# Designing an antibody Fv against ArdR

The target is the antirestriction protein ArdR from the Pseudomonas syringae group: MQQLIEALRSTAAKWRAGNLEYREGVVLIWQGAVYGWKDSLRDPSDENPGVYAVNETDHIFIAEGGDECNGAKCWVAAVLDNK

The starting antibody Fv is: VH: QVQLQESGPGLVKPSETLSLTCTVSGGSISSGFQYWGWIRQPPGKGLEWIGSIFNQGMIQYNPSLKSRVTISVDTSKNQFSLKMNSMTAADTAVYYCARNGNKPRDEKELRPNGNFEYWGQGTLVTVSS VL: QSALTQPPSVSGAPGQRVAISCTGSSALIRAHTNIHWYQQLPRTAPKLLIYGNDKRPSGVPDRFSGSQSGTSASLVITGLQPEDEADYFCQSGDIRSLTVVFGTGTKVTVL

Computed backbone of the complex, before any changes:
Amino acid sequence: MQQLIEALRSTAAKWRAGNLEYREGVVLIWQGAVYGWKDSLRDPSDENPGVYAVNETDHIFIAEGGDECNGAKCWVAAVLDNK
Amino acid sequence: QVQLQESGPGLVKPSETLSLTCTVSGGSISSGFQYWGWIRQPPGKGLEWIGSIFNQGMIQYNPSLKSRVTISVDTSKNQFSLKMNSMTAADTAVYYCARNGNKPRDEKELRPNGNFEYWGQGTLVTVSS
Amino acid sequence: QSALTQPPSVSGAPGQRVAISCTGSSALIRAHTNIHWYQQLPRTAPKLLIYGNDKRPSGVPDRFSGSQSGTSASLVITGLQPEDEADYFCQSGDIRSLTVVFGTGTKVTVL
Repeated sequence: MQQLIEALRSTAAKWRAGNLEYREGVVLIWQGAVYGWKDSLRDPSDENPGVYAVNETDHIFIAEGGDECNGAKCWVAAVLDNK
Repeated sequence: QVQLQESGPGLVKPSETLSLTCTVSGGSISSGFQYWGWIRQPPGKGLEWIGSIFNQGMIQYNPSLKSRVTISVDTSKNQFSLKMNSMTAADTAVYYCARNGNKPRDEKELRPNGNFEYWGQGTLVTVSS
Repeated sequence: QSALTQPPSVSGAPGQRVAISCTGSSALIRAHTNIHWYQQLPRTAPKLLIYGNDKRPSGVPDRFSGSQSGTSASLVITGLQPEDEADYFCQSGDIRSLTVVFGTGTKVTVL
């Protein structure tokens, strides 16, 4: 769990360092690779269940529910105790 | 200014394996947004997608070809490759490598949109005994 | 694996409007599907003409336009020019699976 969280944050930070115009929003990660960015944590049905989103303050969300045909139903915080 | 160039044999015997390489210049194959594909076109016929790779290892194949196709990447050489087993006369075609465009669906998101904007010149592969 | 269906050919005189349809099964074209269009001149690689259903890459004239409704998409060429004589292919791109299907192709003839 902690290794995955650090990998996701590192992957997102590396992408943002190379893409400075995209400072806000969420970096979209599938199977360890960045495949996109969105201006906000929205439209979970655009993504497969299991996609991660990392926002500009390193909070991590996962797309849950649904299926590959209909996309995910919601975004859920992946790290609940992020203080 | 990204450029792609296919290389490999122009003639393959039936039942043998085709091996093609696409060399990328003017850009890095390691980019997290880029979607690198192989597409073929039999003479006088339409386009058929073979498969694609995100440069970080996520691979998708045309289901009708998946059993005999392998796509791989060599980041140190800035290349990606196609191997296709068990070639037949039906596999005679021009083979293209290509990269997706960067343009988002709208200005509020950025992702590969499944198109191919940059193409190699194509290489004719003939399967003949 | 099904292809996207296009008419084999369409024709028009210079200055006229032509439209090319692209239709798929309900399995191929869904709400999350993008349709792209390519122009292919003889013995050249395809050129991206329209992406994301209706967007033009830089350098593509505004007489080319695309649209998508339901399981069907359309490319429209207005003000038809002699240099528009080419083969045109639609292509579906699924934003979730990243799978690709090309259309059967349409030859545009300028009369």

The site centres on a target strand running from Ala33 to Lys38, with the aromatic residues Trp15, Tyr22 and Trp30 nearby. It extends to a charged stretch from Asp39 to Asn48 and a loop from Glu68 to Gly71.

Binder residues carry the prefix H: or L: for the heavy or light chain, and target residues have none. Numbering is sequential along each chain. Each candidate is built from, and compared with, the best so far, called the working design. All structures and binding effects here are computed, and none is measured.

## CDR-H1, CDR-H2 and the light-chain loops

What is the verdict on H:p.Phe54Pro with L:p.Arg96Asp? Unfavourable, with weaker predicted binding. H:Phe54 in CDR-H2 lies against Tyr35, a contact that proline loses. L:Arg96 in CDR-L3 reaches along Asp46, Glu47, Asn48 and Gly71 and hydrogen-bonds to the backbone of Ser45, Glu68 and Cys69. Aspartate keeps only a bond from its own backbone to Trp30, and the antibody settles in a different position. A short acid seems ill suited to this acidic region, though either mutation could cause the loss.

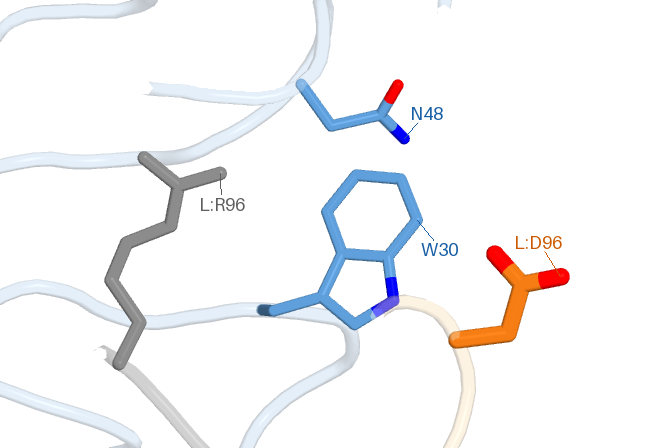
L:p.Arg96Asp near Trp30 and Asn48, with the old binder laid onto the new pose, the old side chain gray, the new one orange and target residues blue. The close-ups each come from a single predicted structure, whose polar contacts are dashed; a bond that most other predictions lack is treated as absent in the text.

Would swapping the working design for one with H:p.Phe33Leu and L:p.His32Ile improve predicted binding? No, it is a lateral change. Leucine in CDR-H1 keeps the phenylalanine's contacts with Trp15, Tyr35 and Gly36 and adds Val34, suggesting that a ring is not essential here. In CDR-L1, isoleucine gives up only the histidine's glancing contact with Cys69. The pair is not kept.

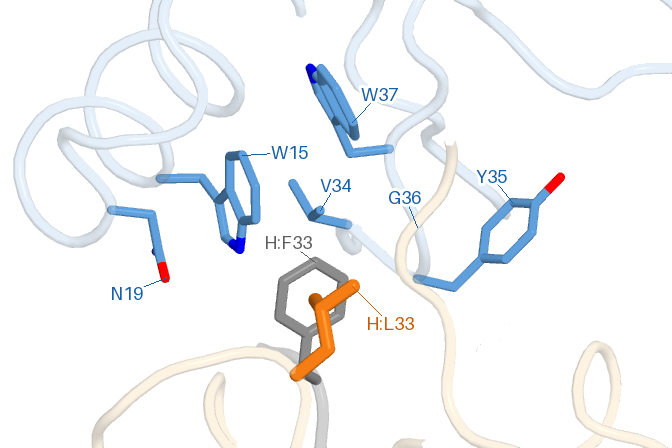
H:p.Phe33Leu with Trp15, Asn19 and the strand from Val34 to Trp37.

Does L:p.Val100Ala leave predicted binding unchanged? Yes, essentially. Neither valine nor alanine at this CDR-L3 position makes lasting contact with the target, so trimming the side chain probably costs the interface little. Valine stays.

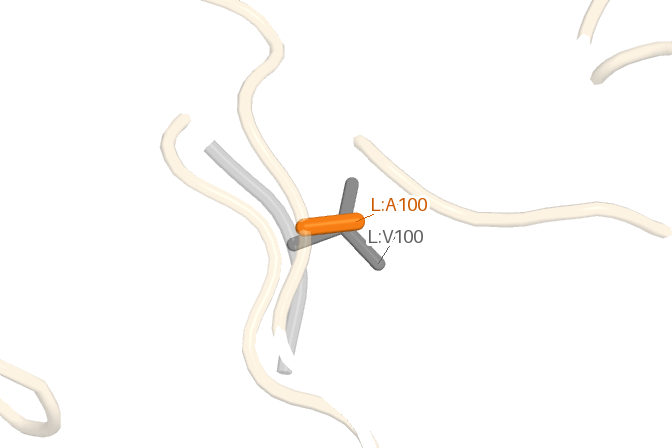
L:p.Val100Ala, with no target residue close enough to draw.

How does H:p.Phe33Leu fare together with L:p.Leu98Phe? Favourably: predicted binding improves, and this candidate becomes the working design. H:Leu33 again covers Trp15 and Val34 to Gly36. In CDR-L3, L:Leu98 has no stable contact, whereas the larger phenylalanine reaches Tyr35. That aromatic pairing is a plausible source of the gain, since the earlier candidate with H:Leu33 was neutral, but neither mutation is tested alone.

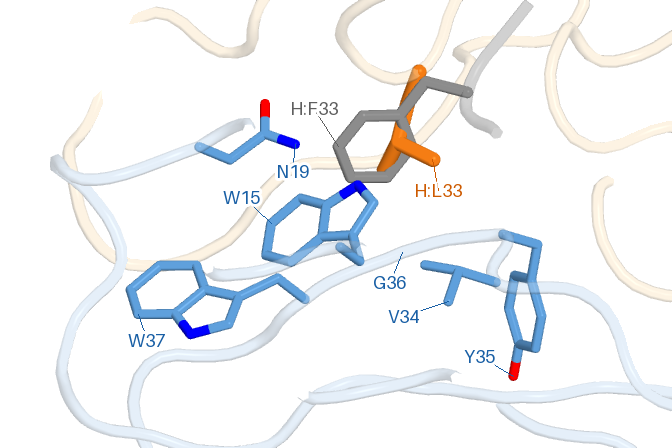
H:p.Phe33Leu beside Trp15, Asn19, Val34, Tyr35, Gly36 and Trp37.

## Around the charged residues and Tyr35

Would a candidate with H:p.Lys108Ser and H:p.Arg111Leu improve on the working design? No, it is a predicted setback. At CDR-H3 position 108, serine preserves the lysine's backbone bonds to Asp39 and Arg42 and adds a hydrogen bond to Arg42. H:Glu109 also gains a salt bridge with Arg42.

However, replacing H:Arg111 trades a salt bridge with Glu47 for a leucine contact with Tyr35, and L:Arg96 loses its bond to Ser45. Removing two positive charges near acidic residues may outweigh the gains, including relief from the like charge of Lys38. The two mutations' effects cannot be separated.

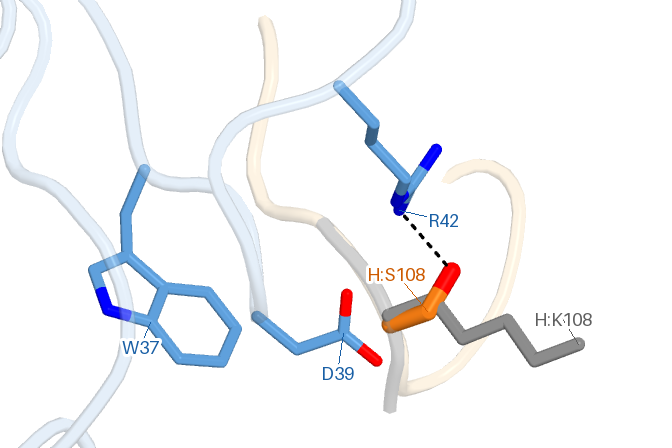
H:p.Lys108Ser with Trp37, Asp39 and Arg42.

Do H:p.Leu33Asp and H:p.Phe54Lys leave predicted binding unchanged? No, it goes down. Both original side chains rest on Tyr35, and neither replacement does. The aspartate hydrogen-bonds to Tyr22 but sits near the like charge of Glu21, while the lysine only grazes Asn19, Glu21 and Tyr22. The antibody shifts, and L:Arg96 loses its bond to Glu68. Charged groups appear to be poor substitutes on this hydrophobic surface, although the blame cannot be divided.

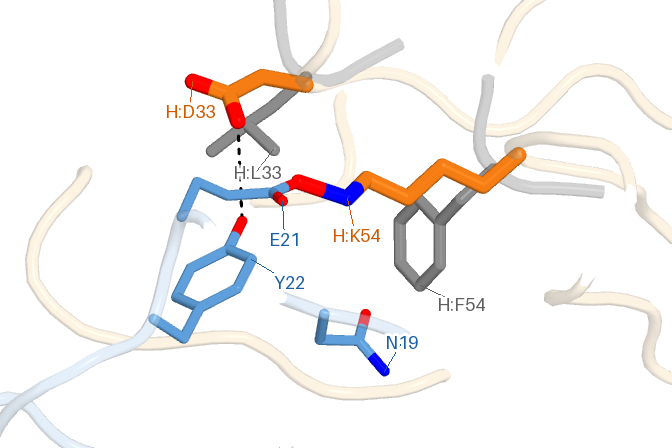
H:p.Leu33Asp and H:p.Phe54Lys near Asn19, Glu21 and Tyr22, with the old binder laid onto the new pose.

What is the verdict on L:p.Arg96Ser? Unfavourable, with weaker binding predicted. Like aspartate earlier, serine makes only a backbone bond to Trp30, and the arginine's network across Ser45 to Asn48 and the Glu68 loop disappears. This mutation stands alone and introduces no negative charge, so losing arginine is costly in itself. Its reach, positive charge and hydrogen-bond donors probably all suit this acidic region and its backbone carbonyls.

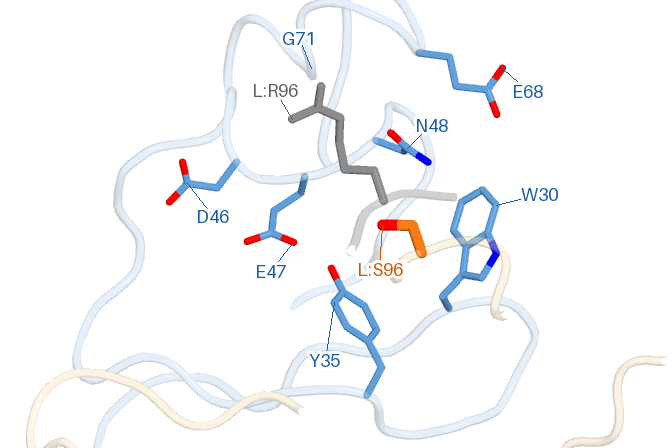
L:p.Arg96Ser with Trp30, Tyr35, Asp46 to Asn48, Glu68 and Gly71.

## Along the Val34 strand

Would swapping in H:p.Leu33Gln improve predicted binding? No, it is a setback. Leucine fits against Trp15, Val34, Tyr35 and Gly36, whereas glutamine leaves them and merely brushes Glu21 and Tyr22. Glutamine is uncharged and of similar size, which suggests that polarity is enough to spoil this contact.

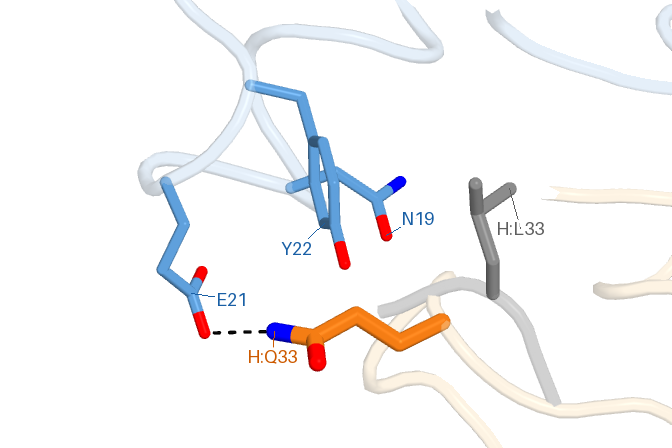
H:p.Leu33Gln near Asn19, Glu21 and Tyr22, with the old binder laid onto the new pose.

Does H:p.Gln56Thr leave predicted binding unchanged? No, it goes up, and the mutation joins the working design. Glutamine in CDR-H2 only skims Trp15, Ala33 and Val34. Threonine sits against Val34 and hydrogen-bonds to its backbone, a natural role for a short side chain bearing both a methyl and a hydroxyl.

The neighbours adjust too. The backbone of H:Gly32 now bonds to Trp15 and Asn19, and H:Met58 reaches Tyr35, although H:Leu33 loses Gly36. The gain may therefore reflect better seating of both loops.

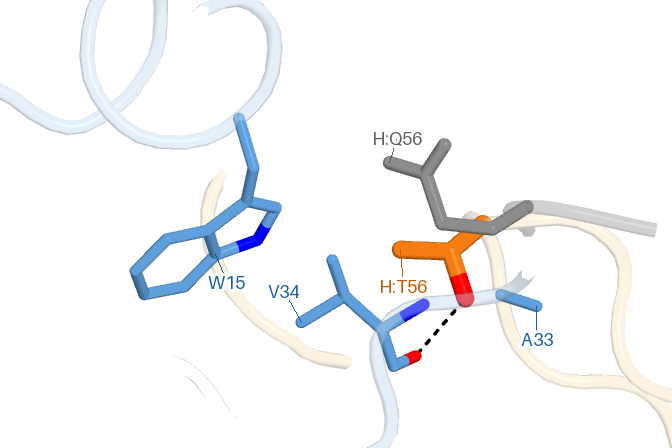
H:p.Gln56Thr with Trp15, Ala33 and Val34.

How does H:p.Leu33Glu fare? Unfavourably, with weaker predicted binding. Leucine now lies on Val34 and Tyr35, and glutamate finds no lasting partner. The H:Gly32 bonds to Trp15 and Asn19 also go, as does the contact between H:Phe54 and Tyr35. Together with the aspartate and glutamine candidates, this suggests that a hydrophobic residue here helps hold its neighbours against the target.

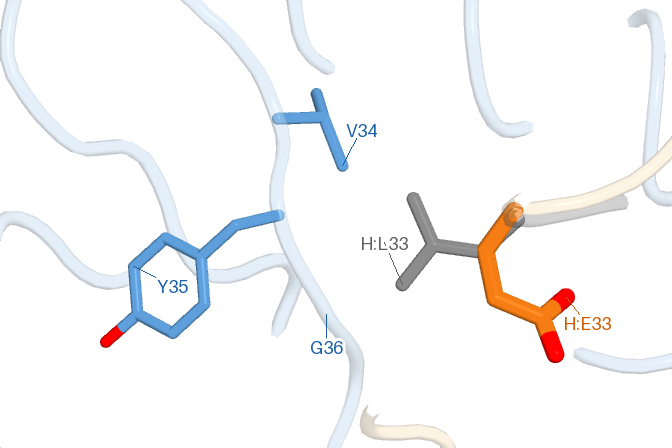
H:p.Leu33Glu with Val34, Tyr35 and Gly36.

## CDR-L1 and the heavy-chain loops

Would the L:p.His32Leu candidate be expected to bind better than the working design? No, it is a lateral move. Histidine makes only slight contact with Glu68 and Cys69, and leucine makes no consistent contact, while L:Arg96 gains a backbone bond to Asn48. As the isoleucine candidate also suggested, this CDR-L1 position seems to contribute little. Histidine stays.

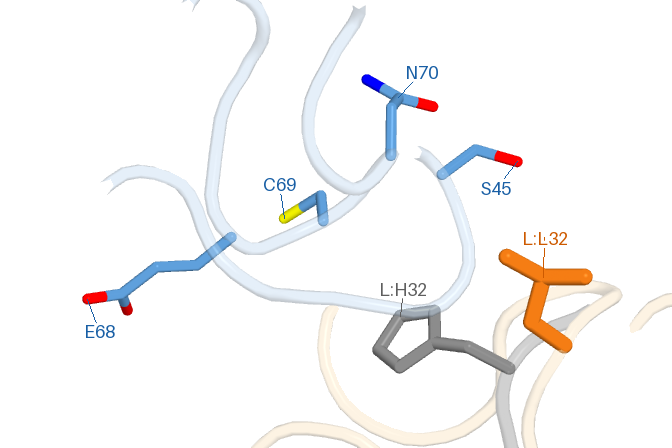
L:p.His32Leu near Ser45, Glu68, Cys69 and Asn70.

Do H:p.Gly32Met and H:p.Glu109Phe leave predicted binding unchanged? No, it goes down. Methionine in CDR-H1 keeps the glycine's backbone bond to Trp15 and adds contact with Tyr22, but loses the bond to Asn19. Phenylalanine in CDR-H3 still lies against Lys38 and removes the glutamate's like-charge approach to Asp46, yet H:Arg105 loses a salt bridge with Asp46. The added bulk may disturb either loop, and the pair does not reveal which.

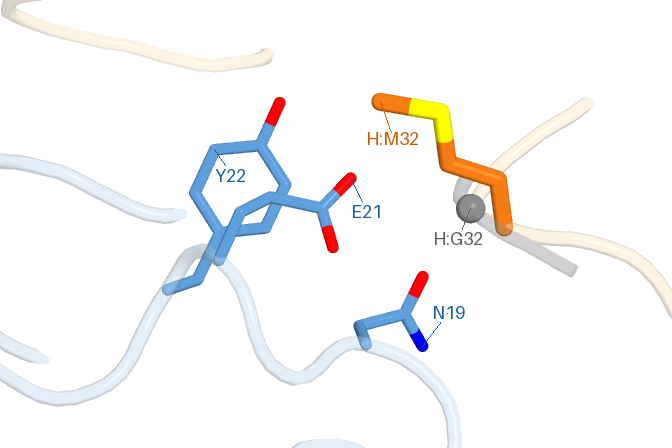
H:p.Gly32Met with Asn19, Glu21 and Tyr22.

What is the verdict on H:p.Met58Ile with H:p.Asn100Asp? Neutral: predicted binding is about the same, and neither is kept. Isoleucine in CDR-H2 retains the methionine's contact with Tyr35 and exchanges Trp30 for Ala33, apparently an even hydrophobic trade. At position 100 in CDR-H3, neither asparagine nor aspartate engages the target consistently.

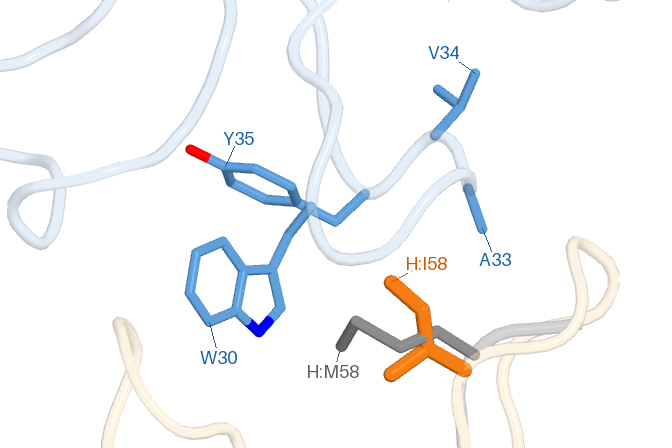
H:p.Met58Ile with Trp30, Ala33, Val34 and Tyr35.

## CDR-L3, CDR-H2 and CDR-H3

Would swapping in L:p.Ile95Arg improve predicted binding? Yes, it is an improvement and is carried forward. Neither side chain at this CDR-L3 position holds a contact with the target. Elsewhere, H:Arg105 loses its salt bridge with Asp46 and H:Glu109 leaves Lys38, so the contacts do not explain the gain. Extra positive charge facing an acidic target might help at a distance, but that is conjecture.

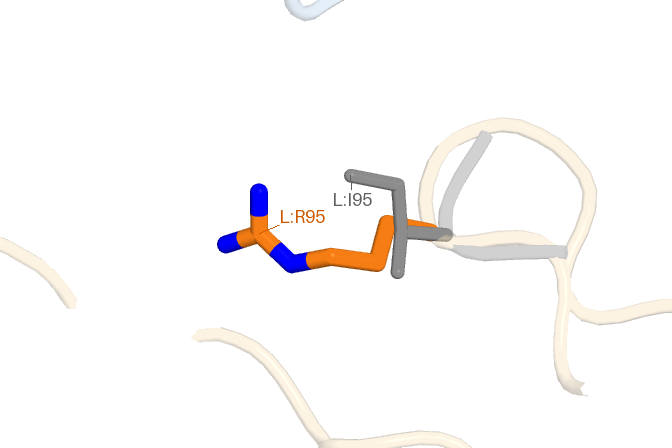
L:p.Ile95Arg, with no target residue near enough to draw.

Does H:p.Ile59Thr leave predicted binding unchanged? Yes, about unchanged. Isoleucine in CDR-H2 just grazes Gln31, and the smaller, polar threonine loses that touch while neighbouring H:Met58 picks up Ala33. These small changes at the rim seem to matter little, and the mutation is not adopted.

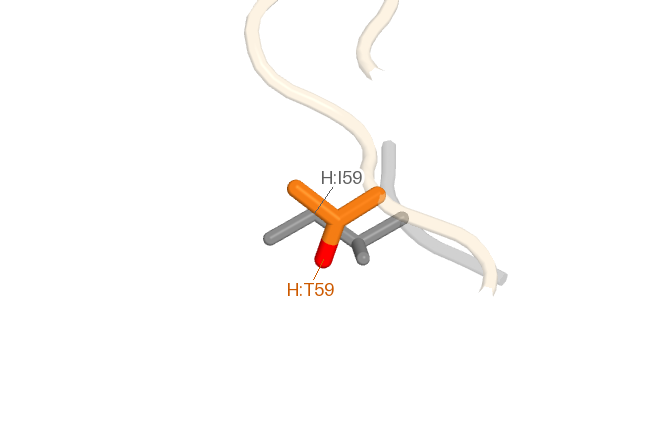
H:p.Ile59Thr, with no target residue within drawing range.

What is the verdict on H:p.Ile59Met? Neutral, with no clear change in predicted binding. Methionine makes the same faint contact with Gln31 as isoleucine. Since both a polar and a longer hydrophobic replacement are tolerated, the position probably lies outside the working interface. Isoleucine stays.

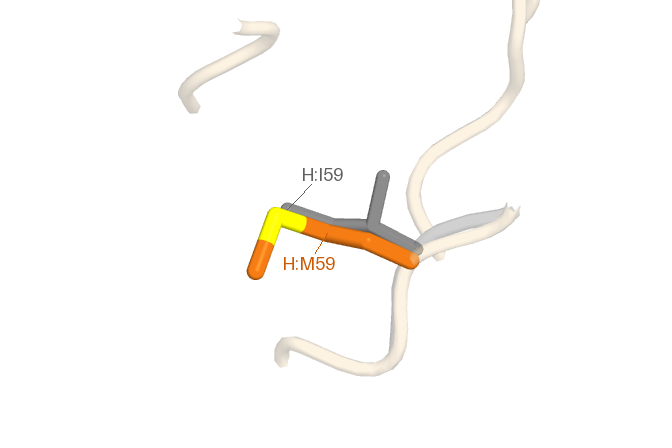
H:p.Ile59Met, shown without target residues because none is close enough.

Would the H:p.Leu110Arg candidate improve on the working design? No, it is a predicted setback and is dropped. Leucine in CDR-H3 nestles among Trp15, Tyr22 and Trp37 and pairs its backbone with that of Trp37. Arginine keeps the backbone bond and the contacts with Tyr22 and Trp37, but loses Trp15. H:Glu109 moves away from the like charge of Asp46, without rescuing the candidate. The aromatic cluster seems to prefer a compact hydrocarbon to a long, charged side chain.

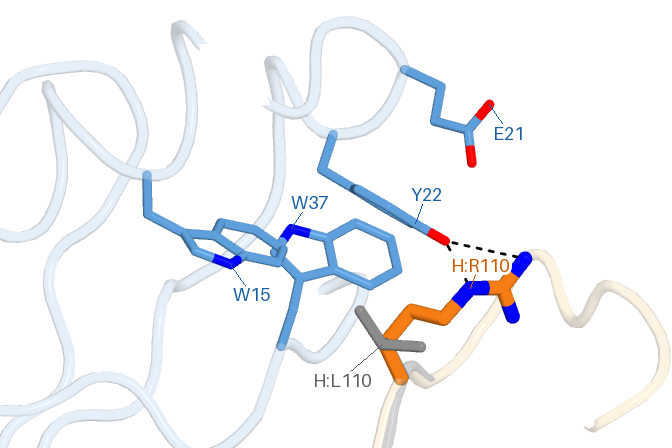
H:p.Leu110Arg with Trp15, Glu21, Tyr22 and Trp37.

## What ArdR asks of a binder

The best design carries H:p.Phe33Leu, H:p.Gln56Thr, L:p.Ile95Arg and L:p.Leu98Phe. It is predicted to bind far better than the starting Fv, and its interface is modelled with confidence.

Its sequence is: VH: QVQLQESGPGLVKPSETLSLTCTVSGGSISSGLQYWGWIRQPPGKGLEWIGSIFNTGMIQYNPSLKSRVTISVDTSKNQFSLKMNSMTAADTAVYYCARNGNKPRDEKELRPNGNFEYWGQGTLVTVSS VL: QSALTQPPSVSGAPGQRVAISCTGSSALIRAHTNIHWYQQLPRTAPKLLIYGNDKRPSGVPDRFSGSQSGTSASLVITGLQPEDEADYFCQSGDRRSFTVVFGTGTKVTVL

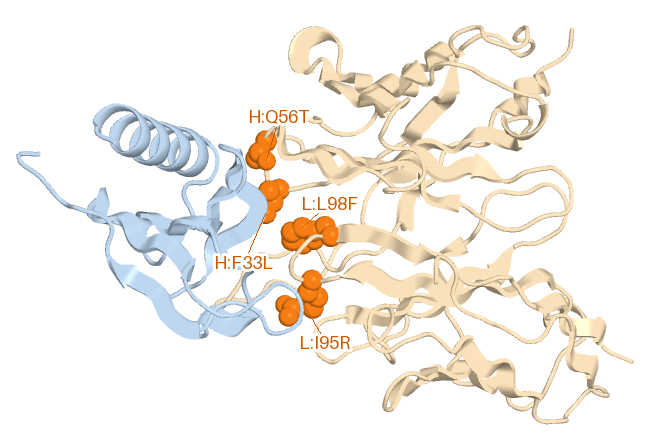
The whole final complex, with the target pale blue, the binder pale orange and side chains that differ from the start as orange spheres.

The predictions favour hydrophobic cover over the target's aromatic residues. H:Leu33, H:Met58 and L:Phe98 surround Tyr35, while H:Leu110 fits among Trp15, Tyr22 and Trp37. Backbone hydrogen bonds secure this region: the short, polar H:Thr56 engages Val34, H:Gly32 engages Trp15 and Asn19, and the CDR-H3 main chain pairs with Trp37 and Asp39.

Facing the acidic regions, the predictions favour long, positive side chains. The clearest case is L:Arg96, which links the Ser45 to Asn48 stretch with the Glu68 loop. H:Arg111 pairs with Glu47 and H:Arg105 with Glu21 in the final model, though neither is tested alone. L:Arg95 is favoured without a direct contact. Positions L:32, L:100 and H:59 tolerate the substitutions tried but offer no gain.

The predictions argue against polar or acidic residues at H:33, arginine at H:110 and short side chains at L:96. Less certainly, because the evidence comes from paired mutations, they also discourage proline or lysine at H:54, added bulk at H:32 and H:109 together, and removing both positive charges at H:108 and H:111.